# Nanobody mutations at the surface of an actinomycete glutathione S-transferase domain protein

The target was a glutathione S-transferase domain protein from Actinomycetes, and the sequence used may represent one domain of it. The site spanned several helices, loops and a short stretch of strand, mixing nonpolar side chains with charged ones. The binder was a 118-residue nanobody (VHH).

Target sequence: MAAHHCELLAHICGEAEWLAAQASSAHTPPSLEEVGFIHLSAPRQVHVPANLLYAGRDDLVLLLVEPGRIEAPIRWEQGVPPAADGSLFPHLYGPLPCAAVRGARPYRPGPDGAFAPLEL

Starting nanobody sequence: QVQLQESGGGLVQAGGSLRLSCAASGYTVSGNYNGWYRQAPGKEREFVAAITPNGILQYADSVKGRFTISRDNAKNTVYLQMNSLKPEDTAVYYCAAFVADGDGSFYWGQGTQVTVSS

A model of the two together, with the target as the first chain:
């Protein structure tokens, strides 16, 4: 295995939703019921959906996800919406166990109102 | 409950124009993601155009310069002006919204048929 950080994934959720997930051992956002999967991102991708879908939010958390701790399948598929450059996004077809979350940090826009890429 | 209702589809000759409308209820179009997607028979749903929560416009390369997305906040309605239509634009067009409450959810309309004849 390469030793660099290509194995970690990112997930955007609300602060309140992350607190609730910790109480129940797993995170099950609405997308899981609605389309059958949880939206994840590579660290370098995560600012794209943040700026596209969550502009103006200041109550978000980035979850650092270790896919090796997840039993449910992760498939790299076209994003919703698709990335302008054609990049695929990881979709988790099952709940996100809290034990797979290696870190959680506030994710806030910078002074220009834009979310930055996650650098590990 | 969030509801999206498309209208304005129909049959048009190549080179013609149509304007699609998406009447939204259960959320405010201002400050949320709104978009248009399309699906031709036997193909996957593809992105057409979007307005981000902070008002940035995005377009698929295949429609740039021909299609214009806009919204009317007073009517809570999103529009897609389609000019210089081509037969390859034939599809069912879907209005989409991402309402970013909590973790956020996508919502879809039922679609409106656009058919461009040669």
């Amino acid at each position: 295995m390469a030793a660099h950080h290509c194995e970690l994934l990112a997930h955007i959720c609300g602060e309140a939703e992350w607190l609730a997930a910790q109480a129940s051992s797993a995170h099950t956002p609405p997308s899981l019921e609605e389309v059958g999967f949880i939206h994840l991102s590579a660290p370098r991708q995560v600012h794209v959906p943040a700026n596209l879908l969550y502009a103006g939010r200041d109550d978000l958390v980035l979850l650092l996800v270790e896919p090796g701790r997840i039993e449910a399948p992760i498939r790299w598929e076209q994003g919703v919406p698709p990335a302008a450059d054609g990049s695929l996004f990881p979709h988790l077809y099952g709940p996100l166990p809290c034990a797979a979350v290696r870190g959680a940090r506030p994710y806030r826009p910078g002074p220009d109102g834009a979310f930055a890429p996650l650098e590990l | 409950q969030v509801q999206l209702q498309e209208s304005g589809g129909g049959l048009v000759q190549a080179g013609g124009s149509l304007r699609l409308s998406c009447a939204a209820s259960g959320y405010t179009v201002s400050g949320n993601y709104n978009g248009w997607y399309r699906q031709a028979p036997g193909k996957e749903r593809e992105f057409v155009a979007a307005i981000t929560p902070n008002g940035i416009l995005q377009y698929a390369d295949s429609v740039k310069g021909r299609f214009t997305i806009s919204r009317d906040n007073a009517k809570n309605t999103v529009y897609l002006q389609m000019n210089s239509l081509k037969p390859e634009d034939t599809a069912v067009y879907y209005c989409a919204a991402f309402v970013a409450d909590g973790d956020g959810s996508f919502y879809w309309g039922q679609g409106t048929q656009v058919t461009v004849s040669s």

Residues were numbered sequentially along each chain, not by an antibody numbering scheme. All structures and binding outcomes here came from computation, and none was measured in an experiment.

In the starting model, binder Y33, F98 and F106 gathered around target L53, while framework residue F47 rested on target P82. The nanobody's CDR2 loop lay beside target A55, and its CDR3 loop ran past target R57, E17 and E34. Each design was made from the current lead and compared with it.

## The contacts near target L52 and R57

The first design combined T52A in CDR2 with D101V in CDR3. Binder T52 had only grazed target L52, and binder D101 had made similarly slight contact with target R57. The modelled interface improved, and both mutations were carried forward. Binder A52 now packed against target L52, as did binder Q58, whereas V101 remained at the fringe of target R57. A small nonpolar residue may have let CDR2 settle closer to the leucine, but neither mutation was tested alone.

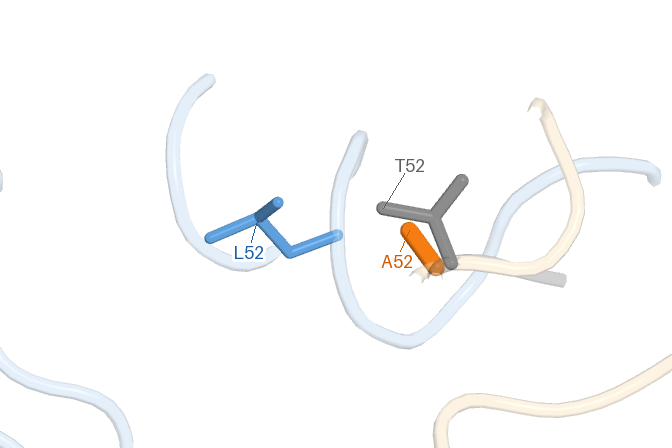
Binder mutation T52A beside target L52, with the old side chain in gray, the new one in orange and target residues in blue. The close-ups each come from a single predicted structure, whose polar contacts are dashed; the text goes by what most predictions agree on, which may be fewer bonds.

## The middle of CDR3

D103W replaced a binder aspartate that packed against target C13, E17, P29 and P30. Its side chain hydrogen-bonded to the backbone of target G14 and its backbone to target Y54, although its charge lay near the like charge of E17. The mutation was predicted to be very harmful, and no reliable binding pose emerged. Tryptophan removed the charge conflict, but was probably too large for the space and could not accept a hydrogen bond as aspartate did.

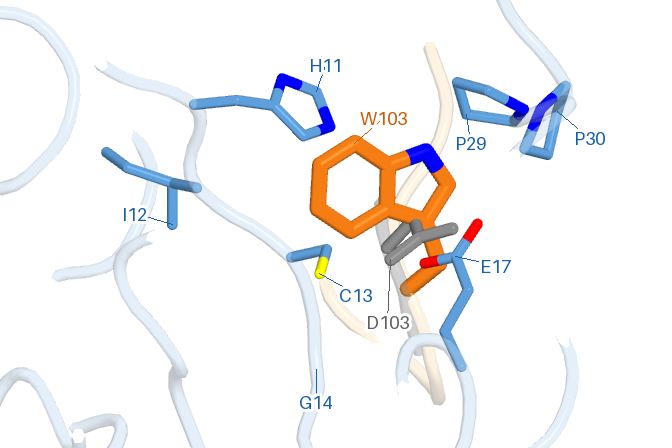
Binder mutation D103W among target C13, G14, E17, P29 and P30.

Next, G102T added a side chain where the binder's glycine had formed a backbone hydrogen bond to target R57. This design came out far behind in the prediction, with its placement on the target uncertain. Glycine can adopt backbone angles that are difficult for other residues, and a branched threonine may have distorted the loop.

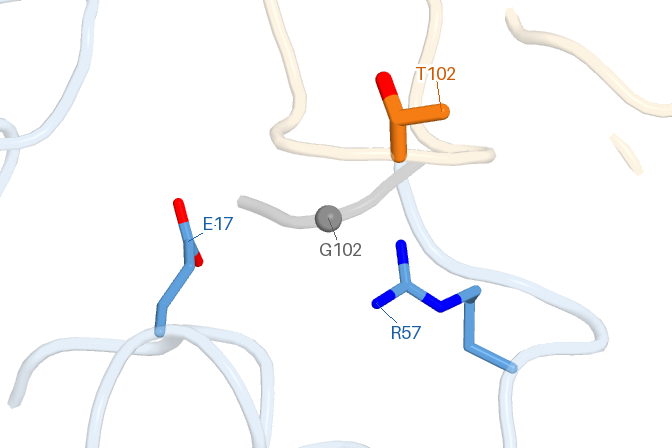
Binder mutation G102T near target E17 and R57.

G102D put a negative charge at the same binder position, next to the backbone link to target R57. The modelled interaction became much weaker, and the pose was again unreliable. Aspartate could in principle have paired with the arginine, but target E17 was also nearby. The two substitutions together suggested that the position needed glycine's flexibility or small size.

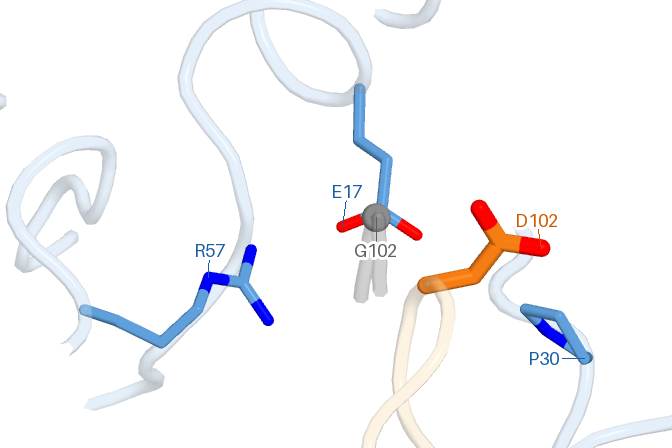
Binder mutation G102D with target E17, P30 and R57.

G102L and D103E were then introduced together, altering both the glycine bonded to target R57 and the aspartate bonded to target G14 and Y54. The pair was computed to be strongly unfavorable and yielded no dependable pose. Glutamate kept the charge while extending the side chain, but its effect could not be separated from the loss of glycine.

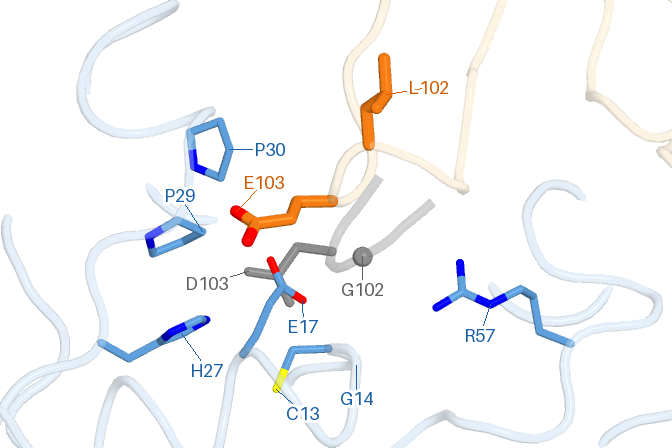
Binder mutations G102L and D103E with target C13, G14, E17, P29, P30 and R57.

## CDR2 beside target N51 and L52

N54T changed a binder asparagine that made only marginal contact with target N51. The modelled interface deteriorated sharply. The threonine brushed target A55 instead, an exchange too minor to explain the result. Asparagine often supports tight turns, so the cause may have been the shape of CDR2.

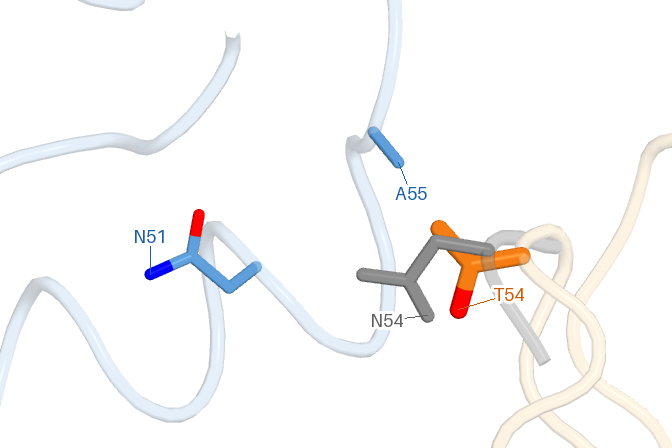
Binder mutation N54T near target N51 and A55.

A52L enlarged the binder alanine that packed against target L52. The design fell far behind in the prediction and could not be placed with confidence. Although two leucines are chemically compatible, the gap probably had room for only a small side chain.

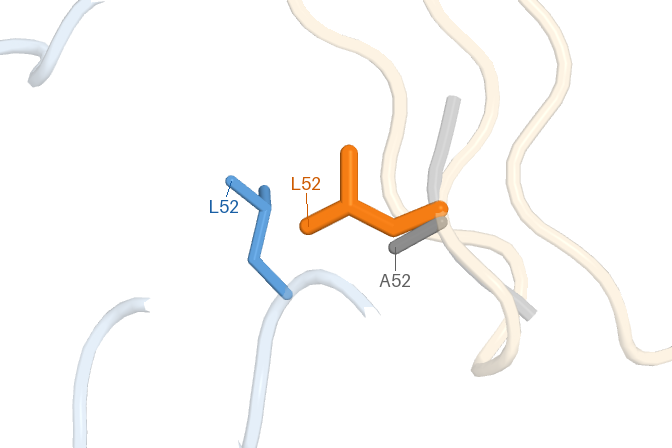
Binder mutation A52L facing target L52.

## The edge at target E34

In CDR3, S105R replaced a binder serine that hydrogen-bonded to target E34. The mutation was predicted to be harmless but brought no clear gain, so serine was kept. The arginine formed a salt bridge with E34 and packed on target P30, while binder Q58 lost its contact with target L52. That loss, or the cost of ordering and dehydrating a long charged side chain, may have offset the new contacts.

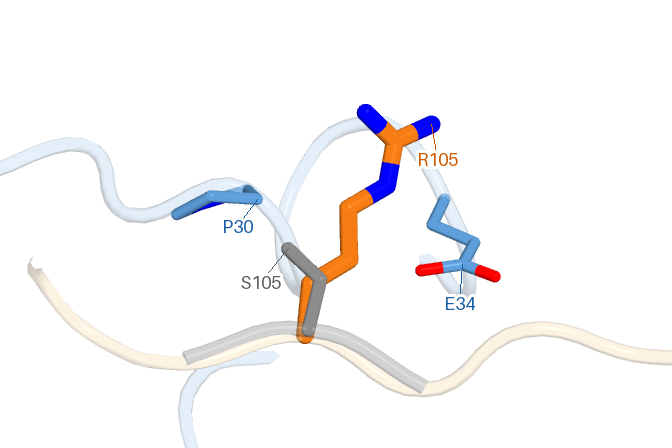
Binder mutation S105R with target P30 and E34.

## The loops flanking target L53 and Y54

P53I replaced the CDR2 proline that rested on target A55. The modelled interaction was essentially unchanged, and the mutation was not retained. Binder I53 packed on target L52, L53 and A55 and formed a backbone-to-backbone hydrogen bond with L52, plausibly through the amide hydrogen that proline lacks. Binder N54 also bonded to the backbone of target N51, but binder Y33 lost a contact with target L52. The cost of fitting a bulkier side chain may have cancelled the gains.

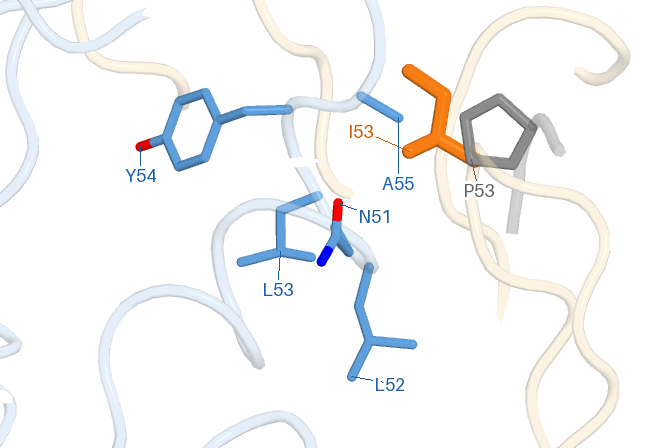
Binder mutation P53I along target N51, L52, L53, Y54 and A55.

In CDR3, A100P was paired with G102T. Binder A100 had packed on target Y54, and both original residues had made backbone hydrogen bonds to target R57. The combination was predicted to be very harmful, leaving no credible pose. G102T had caused a large predicted loss by itself, so this design revealed little about the proline.

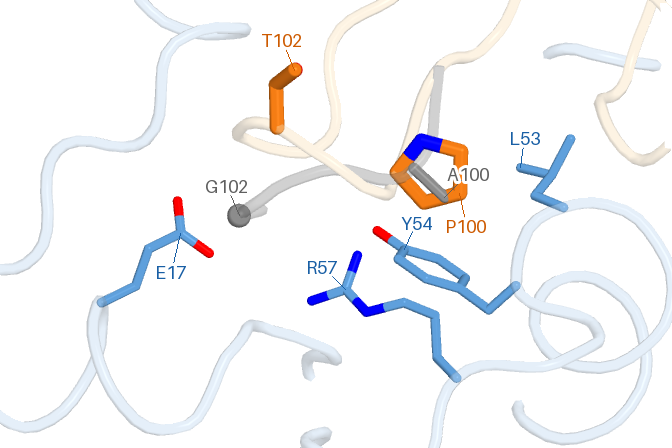
Binder mutations A100P and G102T with target E17, L53, Y54 and R57.

P53F introduced an aromatic ring in place of the binder proline beside target A55. It was computed to be highly unfavorable, and the binding pose became uncertain. Since isoleucine had been tolerated, the rigid ring probably exceeded the available space.

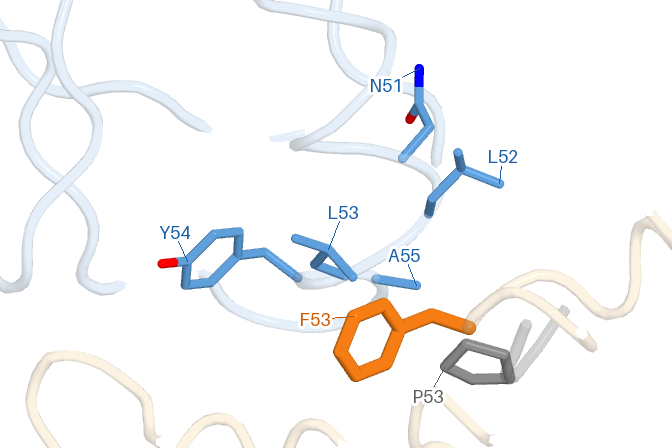
Binder mutation P53F, laid onto the current lead's pose, with target N51, L52, L53, Y54 and A55.

F98L shortened the CDR3 phenylalanine that packed against target L53 and Y54. The modelled interaction weakened greatly, and no trustworthy pose was obtained. Leucine preserved the hydrophobic character, which suggested that the ring's size and flat shape were what suited this surface.

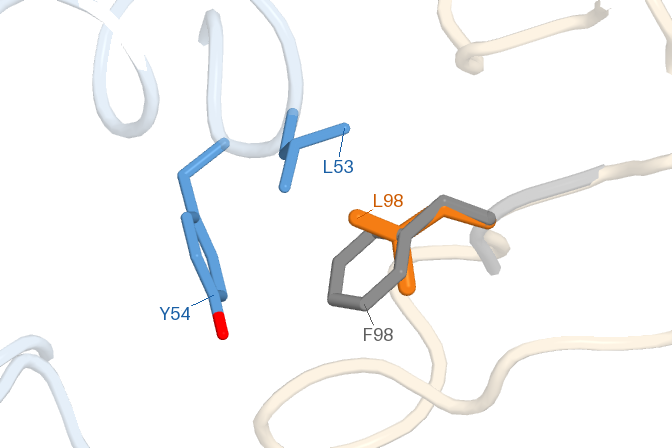
Binder mutation F98L, laid onto the current lead's pose, beside target L53 and Y54.

## CDR3 from target G14 to R57

D103V placed a small nonpolar residue where the binder's aspartate had bonded to target G14 and Y54 and packed among C13, E17, P29 and P30. The modelled interface deteriorated severely. Valine retained only the packing against target E17. Both a large and a small uncharged replacement had now fared poorly, suggesting that the aspartate's fit and hydrogen bonding outweighed any repulsion from E17.

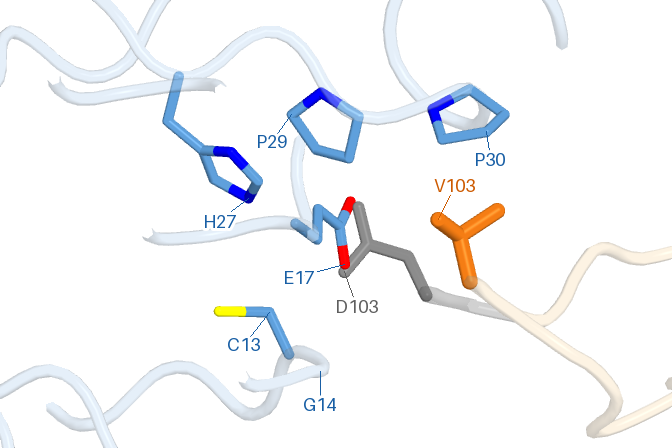
Binder mutation D103V among target C13, G14, E17, P29 and P30.

A100S added a hydroxyl to the binder alanine that packed on target Y54 and bonded through its backbone to target R57. The mutation was predicted to be helpful, and this design became the current lead. Serine kept the backbone bond and added a side-chain hydrogen bond to R57, although the Y54 packing was absent from this model. The hydroxyl probably gave the arginine an additional partner with little added bulk.

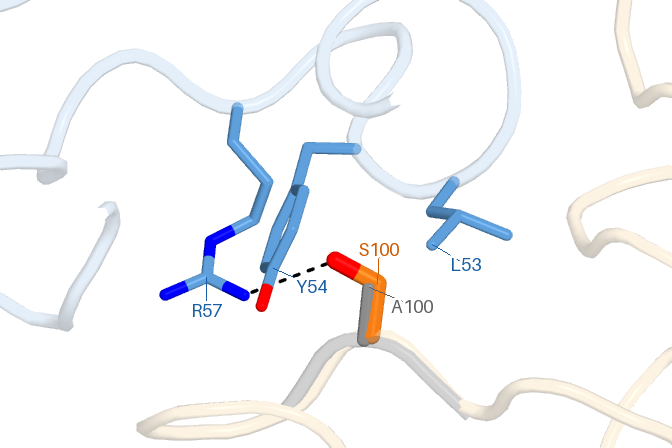
Binder mutation A100S with target L53, Y54 and R57.

S100P then replaced that serine, which held target R57 through both backbone and side chain. The design came out far behind in the prediction. Proline kept the backbone bond and packed on target Y54, but the side-chain bond was gone, and binder P53 took over from binder A52 in contacting target L52. Alanine had also lacked a hydroxyl, so the size of the loss hinted that proline additionally strained the loop.

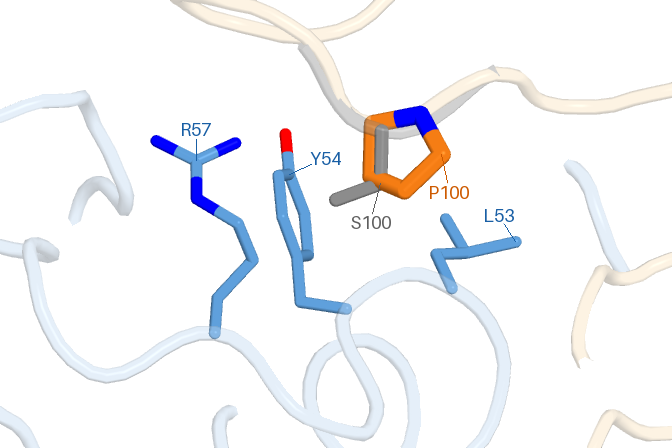
Binder mutation S100P with target L53, Y54 and R57.

## The aromatic residues around target L53

F106W enlarged the CDR3 ring that lay against target L53 and V80. The design came out about level in the prediction, and phenylalanine was kept. Tryptophan preserved both contacts and also reached target P81. The position apparently had room for a larger ring but gained little from it.

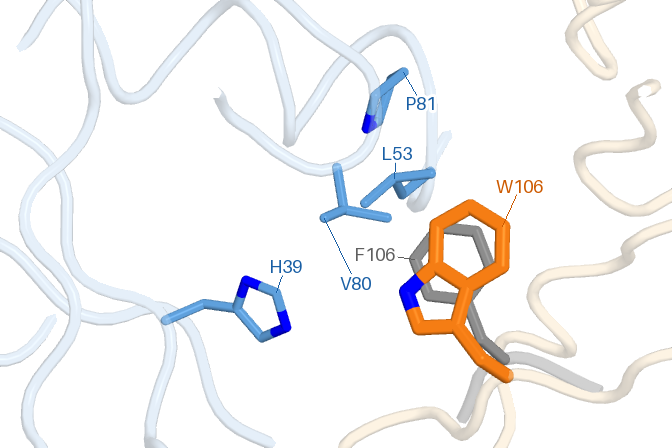
Binder mutation F106W with target H39, L53, V80 and P81.

The next design combined Y33R in CDR1 with S105L in CDR3. Binder Y33 had packed on target L52, L53 and P81, and binder S105 had hydrogen-bonded to target E34. Together the mutations were computed to be strongly unfavorable, with no reliable pose. One put a charge against a nonpolar patch and the other removed a polar partner from a glutamate, so either or both could have been responsible.

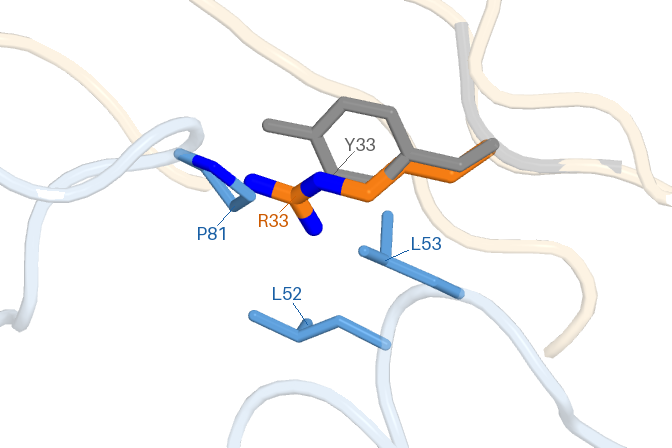
Binder mutation Y33R, laid onto the current lead's pose, with target L52, L53 and P81.

F98I substituted a branched side chain for the binder ring that covered target L53 and Y54. The modelled interaction became far weaker, and the nanobody's position was again uncertain. The agreement with F98L supported the inference that hydrophobicity alone was insufficient here.

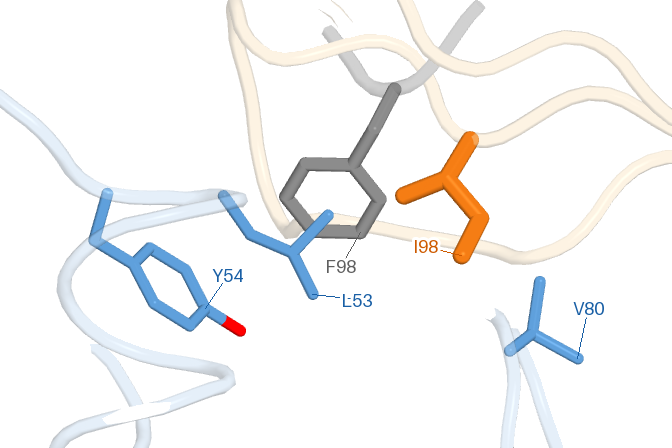
Binder mutation F98I with target L53, Y54 and V80.

## CDR2 along the target backbone

P53A exchanged the binder proline on target A55 for a small residue with a free backbone amide. The modelled interface improved, and the mutation was retained. Binder A53 formed a backbone-to-backbone hydrogen bond with target L52 and packed on target L53. Binder N54 packed on target N51 and bonded to its backbone, while binder Y33 lost contact with target L52. Isoleucine had made the same hydrogen bonds without a net gain, so alanine's advantage probably lay in allowing them with less crowding.

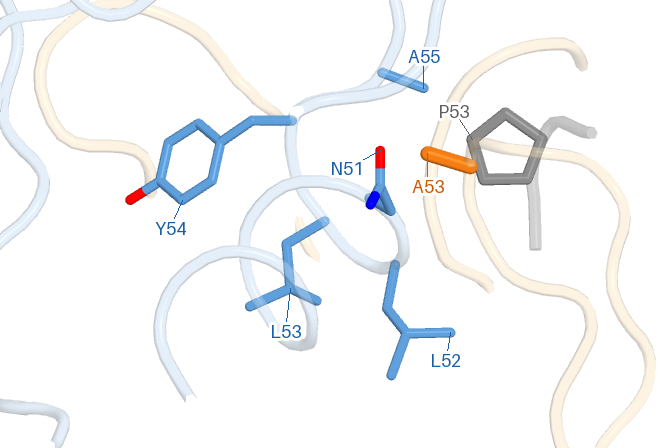
Binder mutation P53A along target N51, L52, L53, Y54 and A55.

## The complete interface

The best design overall carried T52A, P53A, A100S and D101V. It came out far ahead of the starting nanobody in the prediction, and its interface was modelled with confidence.

Final nanobody sequence: QVQLQESGGGLVQAGGSLRLSCAASGYTVSGNYNGWYRQAPGKEREFVAAIAANGILQYADSVKGRFTISRDNAKNTVYLQMNSLKPEDTAVYYCAAFVSVGDGSFYWGQGTQVTVSS

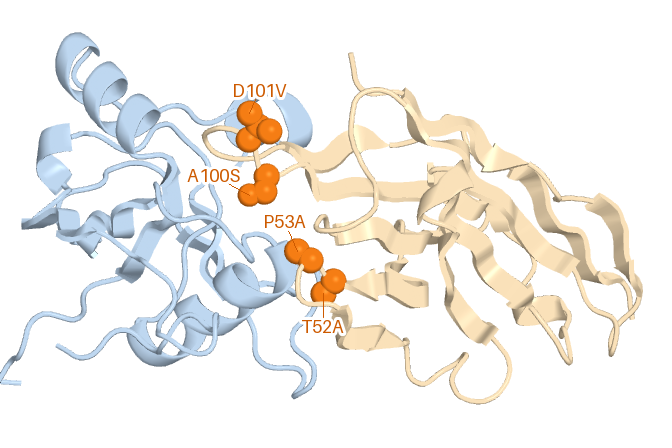
The whole final complex, with the target in pale blue, the binder in pale orange and the side chains that differ from the start as orange spheres.

The predictions favored aromatic cover for the target's nonpolar surface, with binder F98 on L53 and Y54, binder Y33 on L53 and P81, and binder F106 on V80. Aliphatic replacements at position 98 were strongly disfavored, whereas position 106 also accepted tryptophan. Binder Y33 was never changed alone, and binder F47, which stayed on target P82, was not varied.

In CDR2, the models favored alanines at positions 52 and 53 and asparagine at 54, lying close against target N51, L52 and L53 and bonding to the target backbone. Leucine at 52, phenylalanine at 53 and threonine at 54 were the substitutions to avoid.

In CDR3, the predictions favored serine at 100 and glycine at 102 for hydrogen bonding to target R57, and aspartate at 103 for the backbone of target G14, despite the nearby E17. They argued against proline at 100 and against each replacement tried at 102 or 103. Valine at 101 was carried along without evidence of its own benefit, and a salt bridge from position 105 to target E34 offered no predicted gain. Overall, the models favored small, closely fitting loop residues around an aromatic core, and extra bulk brought no advantage even where it added contacts.